# A minibinder against a chalcone isomerase family protein

Our target was a chalcone isomerase family protein from an unclassified Pseudoalteromonas, possibly just one domain of it. The site was a hydrophobic stretch of strand and loop, bordered by charged side chains and a helix.

Target sequence: MMKTLLFILTLYIFSFNSNASELNKMHLIGKAQMSVLFFDIYDIELLSNTKDWQQNTYPQALKISYLRDISKEDLIKATQEQWQHIKLTNPNQTKWLEKLNDIWPQIQEGNGLTIIVDSNQSSKFYFNDEAQTHQFIGELADPDFGPAFLAIWLSNNTSEPKLRAKLLGKK

Our starting binder, 76 residues long: SSEDSDEEREKKFKEALKLARKLIKKKKKKDDDDDDDDDDEEEMLEEMEEQLKKFMKITSDPEALIEGLKEYLEED

Modelled complex:
């Protein structure tokens, strides 16, 4: 009876770790830091399913490590503004922002936020804080969302072309 | 209310601009250029104002902006 309970508990723990395994199999393409003047905002890493980044090949992931507090409201405003900057339009943008408002937490310095855009172009978000690592916090299944979100950093029209170059592994 | 928050945020942003102007004047004195061109200072302030506005769009934190500018002014 006690051995059977331990076996069941082990199975549950193993099942909860499957998404961390997916990220570990991806290749690190590049790292960058987002700064404004002398203020450091976040560190960011680009990961891909291949050693050479290809724009429309999935899975891809962005891992963001925040260096200061940012409210959920400001993350959403920034997302909308960056889509406007890169001239990206989609009729579902308002619906996407509403879903992000449901998914995203308030960010504190030291928190992490990761998006994984999988091979079906479904986007999964994970959150890190001091208590938990790689906690699943939500999904947007619309296949247009993942590419649109990644484009904020990876479009040729990005507001941060030096950051894009570093993310793509260019020096 | 959001209107009160906007007024307080704008007041603190103007304080940050005053600190940025002090920083520009301190930097120009270190470059041994005592014949200051007021047009040069205003162009540098405009460039810095764009960066301060960018910080505010990202963080909405005028206190962090003011504290960071003060700390930078105090460095030797």
């Amino acid at each position: 009876m006690m051995k059977t309970l331990l076996f069941i508990l082990t199975l549950y723990i193993f099942s909860f770790n499957s998404n961390a395994s997916e990220l570990n199999k991806m290749h690190l393409i590049g790292k960058a830091q987002m700064s404004v003047l002398f203020f450091d905002i976040y560190d960011i890493e680009l990961l891909s399913n291949t050693k050479d980044w290809q724009q429309n090949t999935y899975p891809q992931a962005l891992k963001i490590s925040y260096l200061r507090d940012i409210s959920k409201e400001d993350l959403i405003k920034a997302t909308q503004e960056q889509w406007q900057h890169i001239k990206l339009t989609n009729p579902n943008q308002t619906k996407w922002l509403e879903k992000l408002n449901d998914i995203w937490p308030q960010i504190q310095e030291g928190n992490g936020l990761t998006i994984i855009v999988d091979s079906n172009q479904s986007s999964k978000f994970y959150f890190n804080d001091e208590a938990q690592t790689h906690q699943f916090i939500g999904e947007l299944a619309d296949p247009d969302f993942g590419p649109a979100f990644l484009a904020i950093w990876l479009s040729n029209n990005t507001s941060e072309p030096k950051l894009r170059a570093k993310l793509l592994g260019k020096k | 209310s959001s209107e009160d928050s906007d007024e307080e945020r704008e007041k603190k942003f103007k304080e940050a601009l005053k600190l940025a102007r002090k920083l520009i004047k301190k930097k120009k004195k270190k470059d041994d250029d005592d014949d200051d061109d007021d047009d040069d200072e205003e162009e540098m302030l405009e460039e810095m104002e764009e960066q301060l506005k960018k910080f505010m769009k990202i963080t909405s934190d005028p206190e962090a902006l003011i504290e960071g500018l003060k700390e930078y002014l105090e460095e030797d």

From the binder's second helix, Q51 and L52 rested on target L37, while F55 lay against target F39, I41 and R68. Binder K54 leaned on target V36 and formed a salt bridge with E160. In the following loop, binder S60 hydrogen-bonded to target D74. From the third helix, L65 met target F39, and L69 and Y72 met target F38.

All the structures and binding effects you will meet here were computed, and none was measured. Every swap changed a binder residue, and every variant was built on the best design so far and compared with it.

## The loop and its flanking helices

We began with S60P/A64E/L65I, and the binder was predicted to bind far less readily. The variant had no reliable docked structure. Proline lacks the hydroxyl that serine could offer target D74, and glutamate put a charge near target F39. Either may have hurt, but with simultaneous swaps we could not separate them.

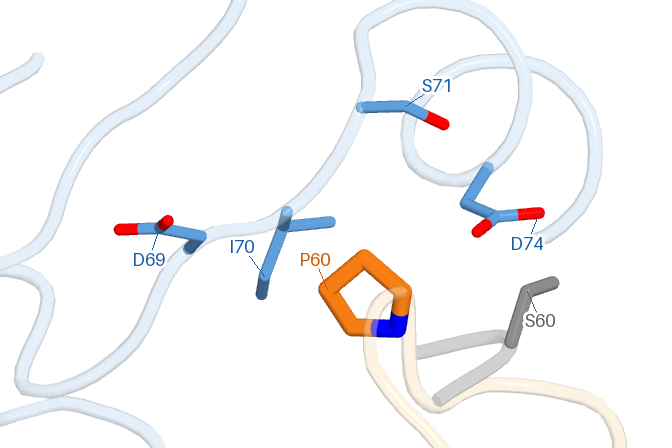
S60P, overlaid on the earlier pose near target D69, I70, S71 and D74, with the old side chain gray, the new one orange and target residues blue. Each close-up shows one of several predicted models, with close polar atoms joined by dashes; the description keeps to bonds found in a majority of the models.

Here was the story with K54Y/F55D/L65I: predicted binding was much worse, with no dependable placement on the target. Tyrosine could not preserve the salt bridge to target E160. Aspartate replaced a ring that had covered target F39 and I41, and burying a charge against such residues is usually costly.

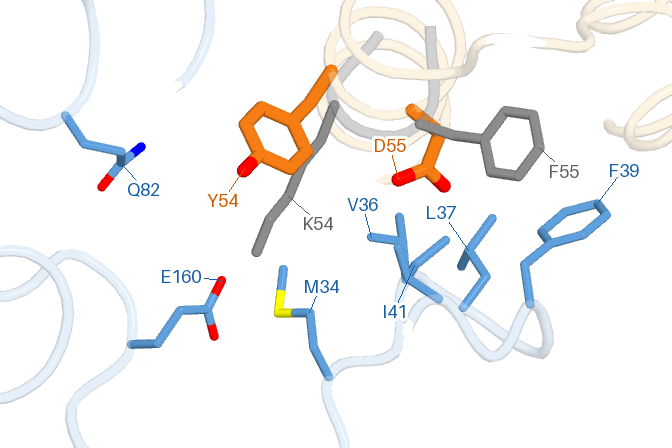
F55D and K54Y, overlaid on the earlier pose near target V36, F39, I41 and E160.

For L52D/A64S/L65M, the prediction was a large setback, and the docking was uncertain. Binder L52 had given target L37 a greasy partner, which aspartate could hardly imitate. The other swaps altered the binder's surface facing target F39 and may also have contributed.

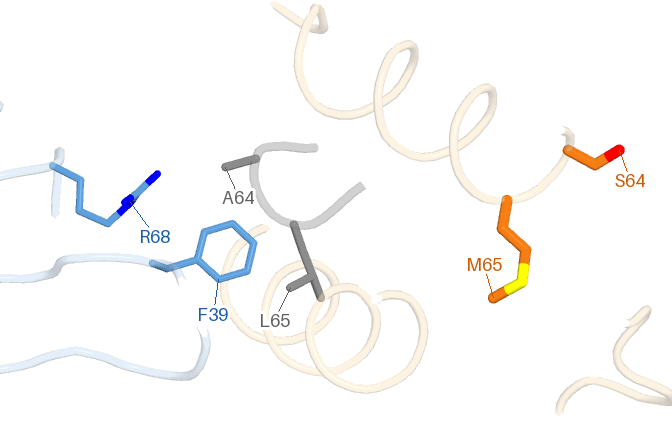
L65M and A64S, overlaid on the earlier pose near target F39 and R68.

As for F55Y/S60Q/Y72Q, the binder ended up far worse in the prediction, although this time we had contacts to read. Binder Y55 kept target F39 and reached V36, but lost I41 and R68. Binder Q60 rested against target D74 and K77 without serine's hydrogen bond, while Q72 still met target F38. The losses at binder positions 55 and 60 were plausible causes.

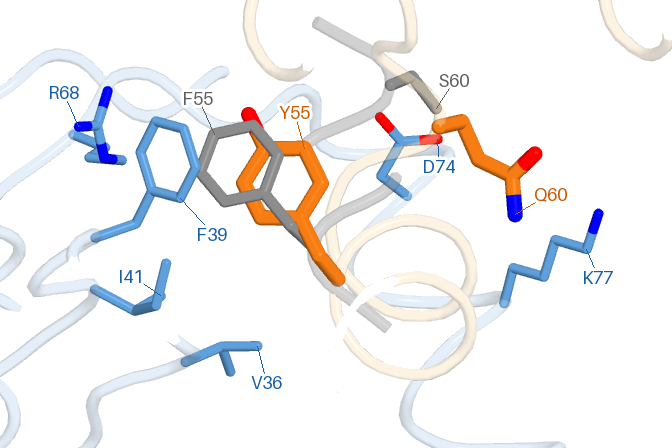
F55Y and S60Q with target V36, F39, I41, R68, D74 and K77.

## Along the target's hydrophobic stretch

Next to the best design so far, M48E/K54R/T59E was a much weaker predicted binder, with no convincing pose. Arginine retained the positive charge that had paired with target E160. The glutamates, though, landed where the binder had grazed target L37 and D74, so an unwelcome charge beside leucine, or repulsion from aspartate, might have mattered.

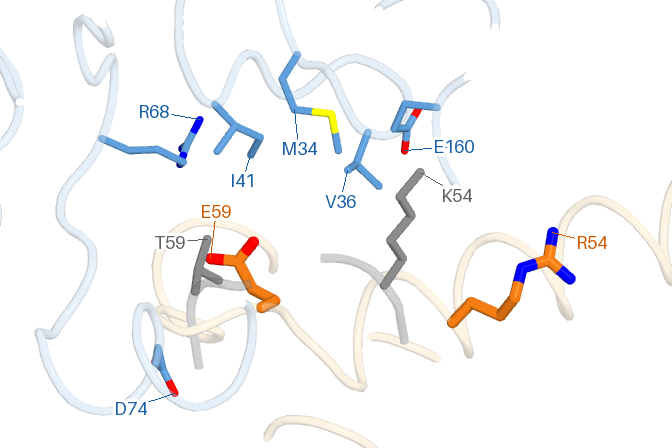
K54R and T59E, overlaid on the earlier pose near target V36, R68, D74 and E160.

When L52V/I58L/L65W was applied, predicted binding went down sharply, and no trustworthy complex emerged. Notice that all of these side chains stayed hydrophobic. Shape may have been the trouble: valine shortened the reach toward target L37, leucine moved a branch near I41 and I70, and tryptophan added bulk at F39.

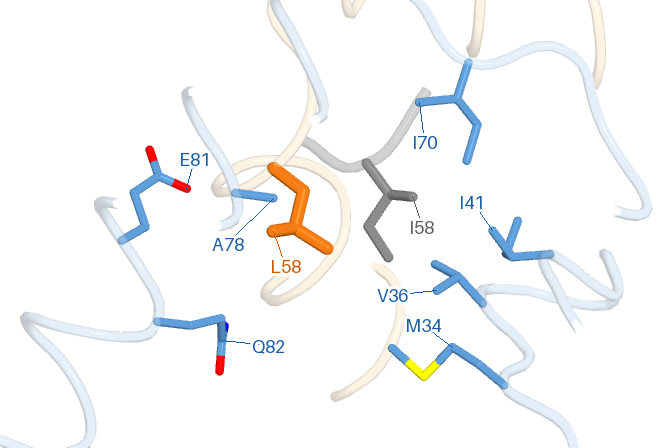
I58L with target M34, V36, I41 and I70.

With F55K/A64S/L65M, the binder was expected to bind far less readily and found no settled position. Lysine replaced the ring on target F39 and I41 and brought a positive charge toward target R68, both plausible penalties. The accompanying swaps had already appeared together in another poorly docked variant, so lysine could not take all the blame.

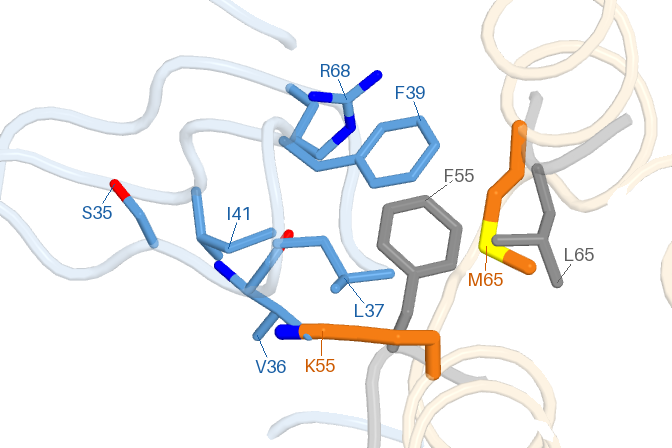
F55K and L65M, overlaid on the earlier pose near target F39, I41 and R68.

The story with M48N/Q51L/L69V was much worse modelled binding, without a credible docking. Leucine might seem a natural partner for target L37, but asparagine made another neighbor of that residue shorter and more polar. Valine, meanwhile, offered target F38 less surface and is less comfortable in a helix.

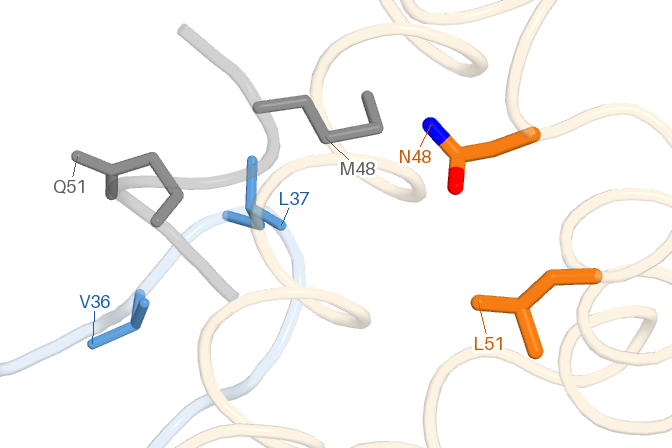
Q51L and M48N, overlaid on the earlier pose near target V36 and L37.

## Facing the target's strands and aromatic rings

For I58W/L65K/G68N, the computed verdict was a major setback, with the binder's placement left in doubt. Binder I58 had lightly touched several target residues, and binder G68 had skimmed F38 and F39. Enlarging both may have crowded the interface, while lysine put a charge where leucine had met target F39.

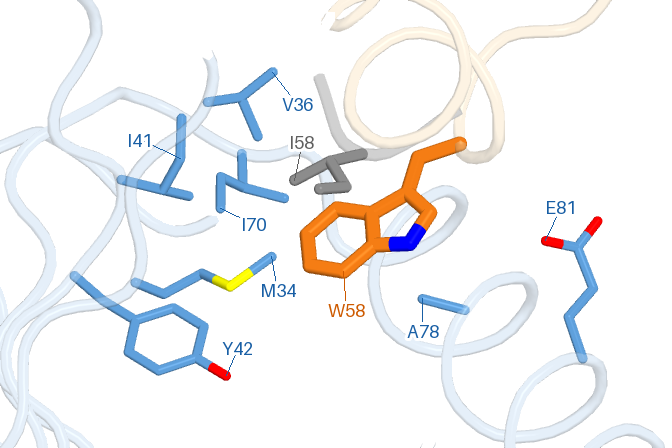
I58W with target M34, V36, I41, I70 and A78.

As for K54Q/A64P/G68M, predicted binding ended up far worse, and the pose was unreliable. Neutral glutamine could not form a salt bridge with target E160. Proline may have distorted the binder's third helix, and methionine needed room near target F38 and F39 that glycine had not.

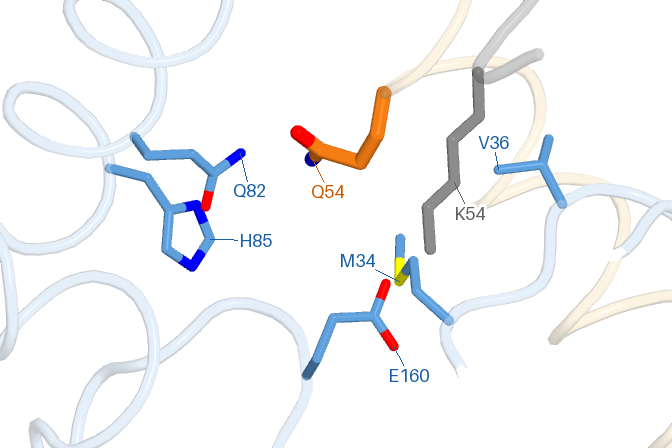
K54Q with target M34, V36 and E160.

F55A/A64M/L65A made a much weaker binder in the prediction, again without a secure docking. The alanines trimmed away side chains that had covered target F39. Methionine added hydrophobic bulk nearby, but apparently could not stand in for them.

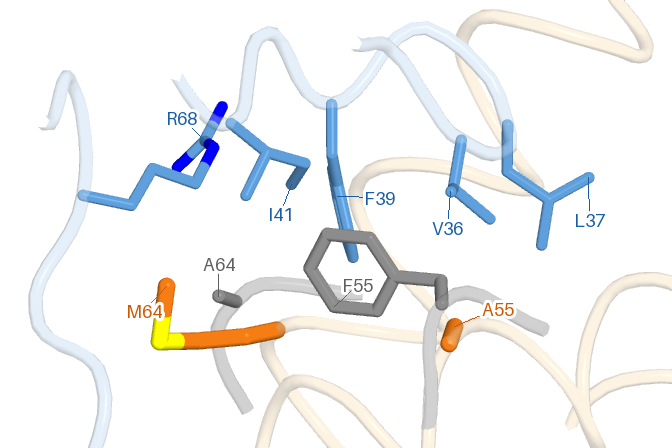
F55A and A64M with target V36, F39, I41 and R68.

Once L52E/F55Y/I58V was in place, expected binding fell steeply, leaving no pose we could trust. Glutamate put a charge where leucine had met target L37, and valine shortened a side chain near I41. Tyrosine kept the ring at binder position 55, but its hydroxyl may have suited that largely greasy spot poorly.

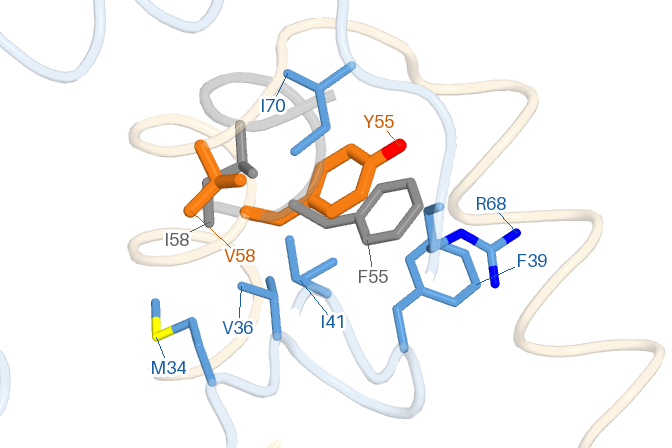
F55Y and I58V with target V36, F39, I41 and I70.

## Around target L37 and F38

Carrying Q51R/A64I/L69M, the binder was predicted to bind far less readily, and its position was unresolved. Arginine brought charge toward target L37, isoleucine added a branch beside F39, and methionine gave F38 a more flexible partner. The earlier contacts did not single out a cause.

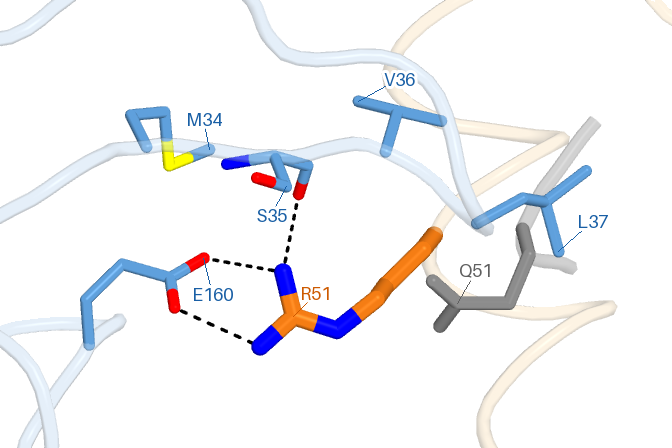
Q51R with target S35, V36, L37 and E160.

Here was the story with K57A/L69F/Y72Q: predicted binding was better, and this became the best design so far. Binder F69 reached target L37 as well as F38, plausibly because a ring offers a broader face than leucine. Binder Q72 maintained contact with target F38. Alanine at binder position 57 brushed target A78 and E81, where lysine had brushed D74 and E81, and binder S60 gained a backbone hydrogen bond to target D74.

Remember that Y72Q had also appeared in a much weaker variant. The credit belonged to the combination, and we carried all three swaps forward.

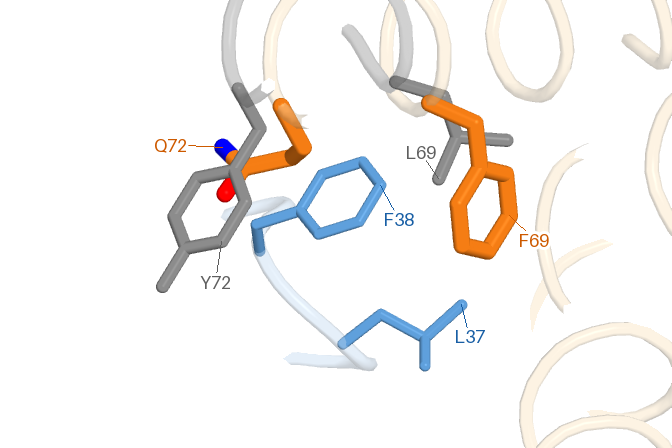
L69F and Y72Q with target L37 and F38.

For M48I/K54V/F55E, the prediction was a large setback, with no believable complex. In the best design so far, binder M48 sat against target L37, and F55 covered target V36, F39, I41 and R68. Glutamate removed that ring, valine removed the charge facing target E160, and isoleucine reshaped the partner of L37. Any of these could have contributed.

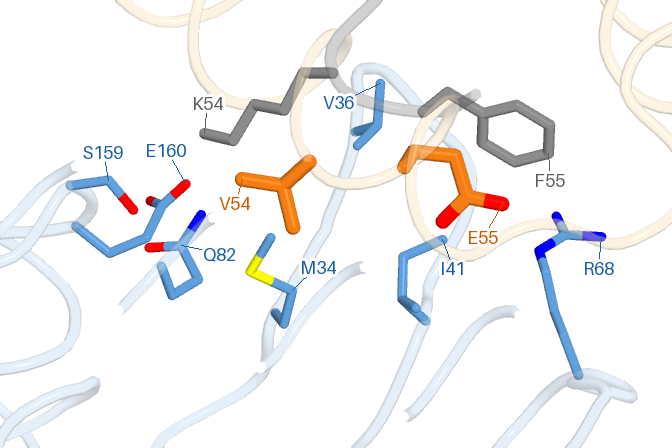
F55E and K54V with target V36, I41, R68 and E160.

As for M48R/A57N/L65I, modelled binding ended up far worse, and the docking was unconvincing. Arginine put a charge beside target L37, and asparagine, a poorer helix former than alanine, went in near target A78 and E81. Isoleucine changed the branching against target F39. It had now appeared repeatedly in weak variants, though never alone.

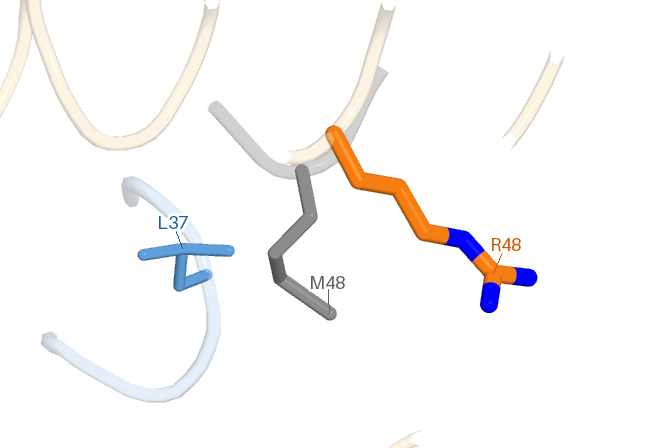
M48R, overlaid on the earlier pose near target L37.

M48Y/E49K/L52M was a stronger predicted binder than the best design so far, so we kept all three swaps. Binder Y48 lay against target L37, M52 only grazed it, and position 49 had no lasting target contact before or after. Elsewhere, binder A64 settled against target F39, while F69 lost its contact with L37. Perhaps tyrosine's ring took over the covering of L37, but the contacts did not fully explain the gain.

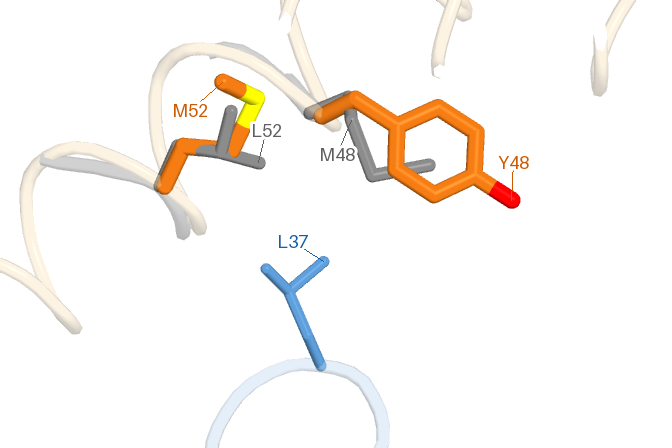
M48Y and L52M with target L37.

## Away from the contact surface

When K14E/D38E/P62A was applied, predicted binding stayed about flat, and we did not keep these swaps. None of the three positions held a consistent target contact before or after, which fitted that result. Binder F55 picked up target V36, while S60 lost its backbone hydrogen bond to target D74, with little net effect.

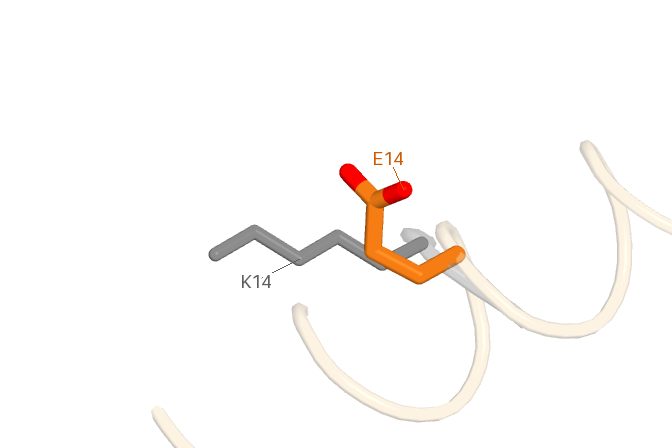
K14E, with no target residue close enough to be drawn.

## The whole interface

The best design overall combined K57A/L69F/Y72Q with M48Y/E49K/L52M. It was predicted to bind better than the start, with a confidently modelled interface.

Its sequence: SSEDSDEEREKKFKEALKLARKLIKKKKKKDDDDDDDDDDEEEMLEEYKEQMKKFMAITSDPEALIEGFKEQLEED

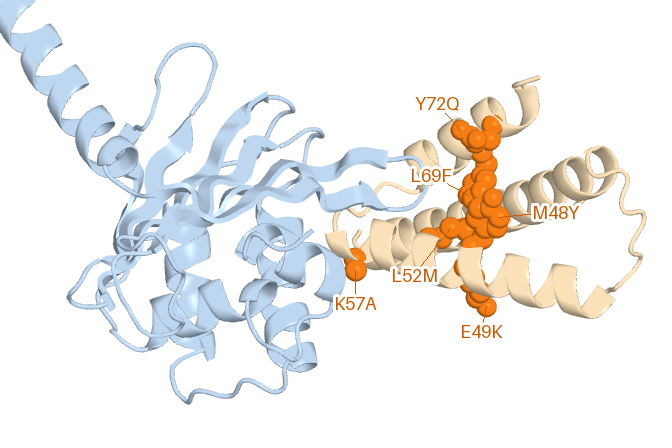
The final complex, with the target pale blue, the binder pale orange and side chains that differ from the start as orange spheres.

So what did this target want? The predictions favored covering its hydrophobic stretch with aromatic rings: binder Y48 on target L37, F69 on target F38, and F55 on target F39, I41 and R68. Glutamines at binder positions 51 and 72 flanked these, against target L37 and F38, and a small A64 sat on target F39. At the edges, the favored design kept binder K54 against target V36 and paired with E160, and binder S60 hydrogen-bonded to target D74.

The predictions disfavored variants that put charges at binder positions 48, 52, 55 or 65, or added bulk at 64 or 68. Every variant that replaced binder K54, F55, I58, S60 or L65 was far weaker, even when the replacement was chemically similar. Those swaps always came in groups, so the case for each position remained an inference. Taken together, the predictions favored preserving that center and its polar anchors while offering broader aromatic faces to target L37 and F38.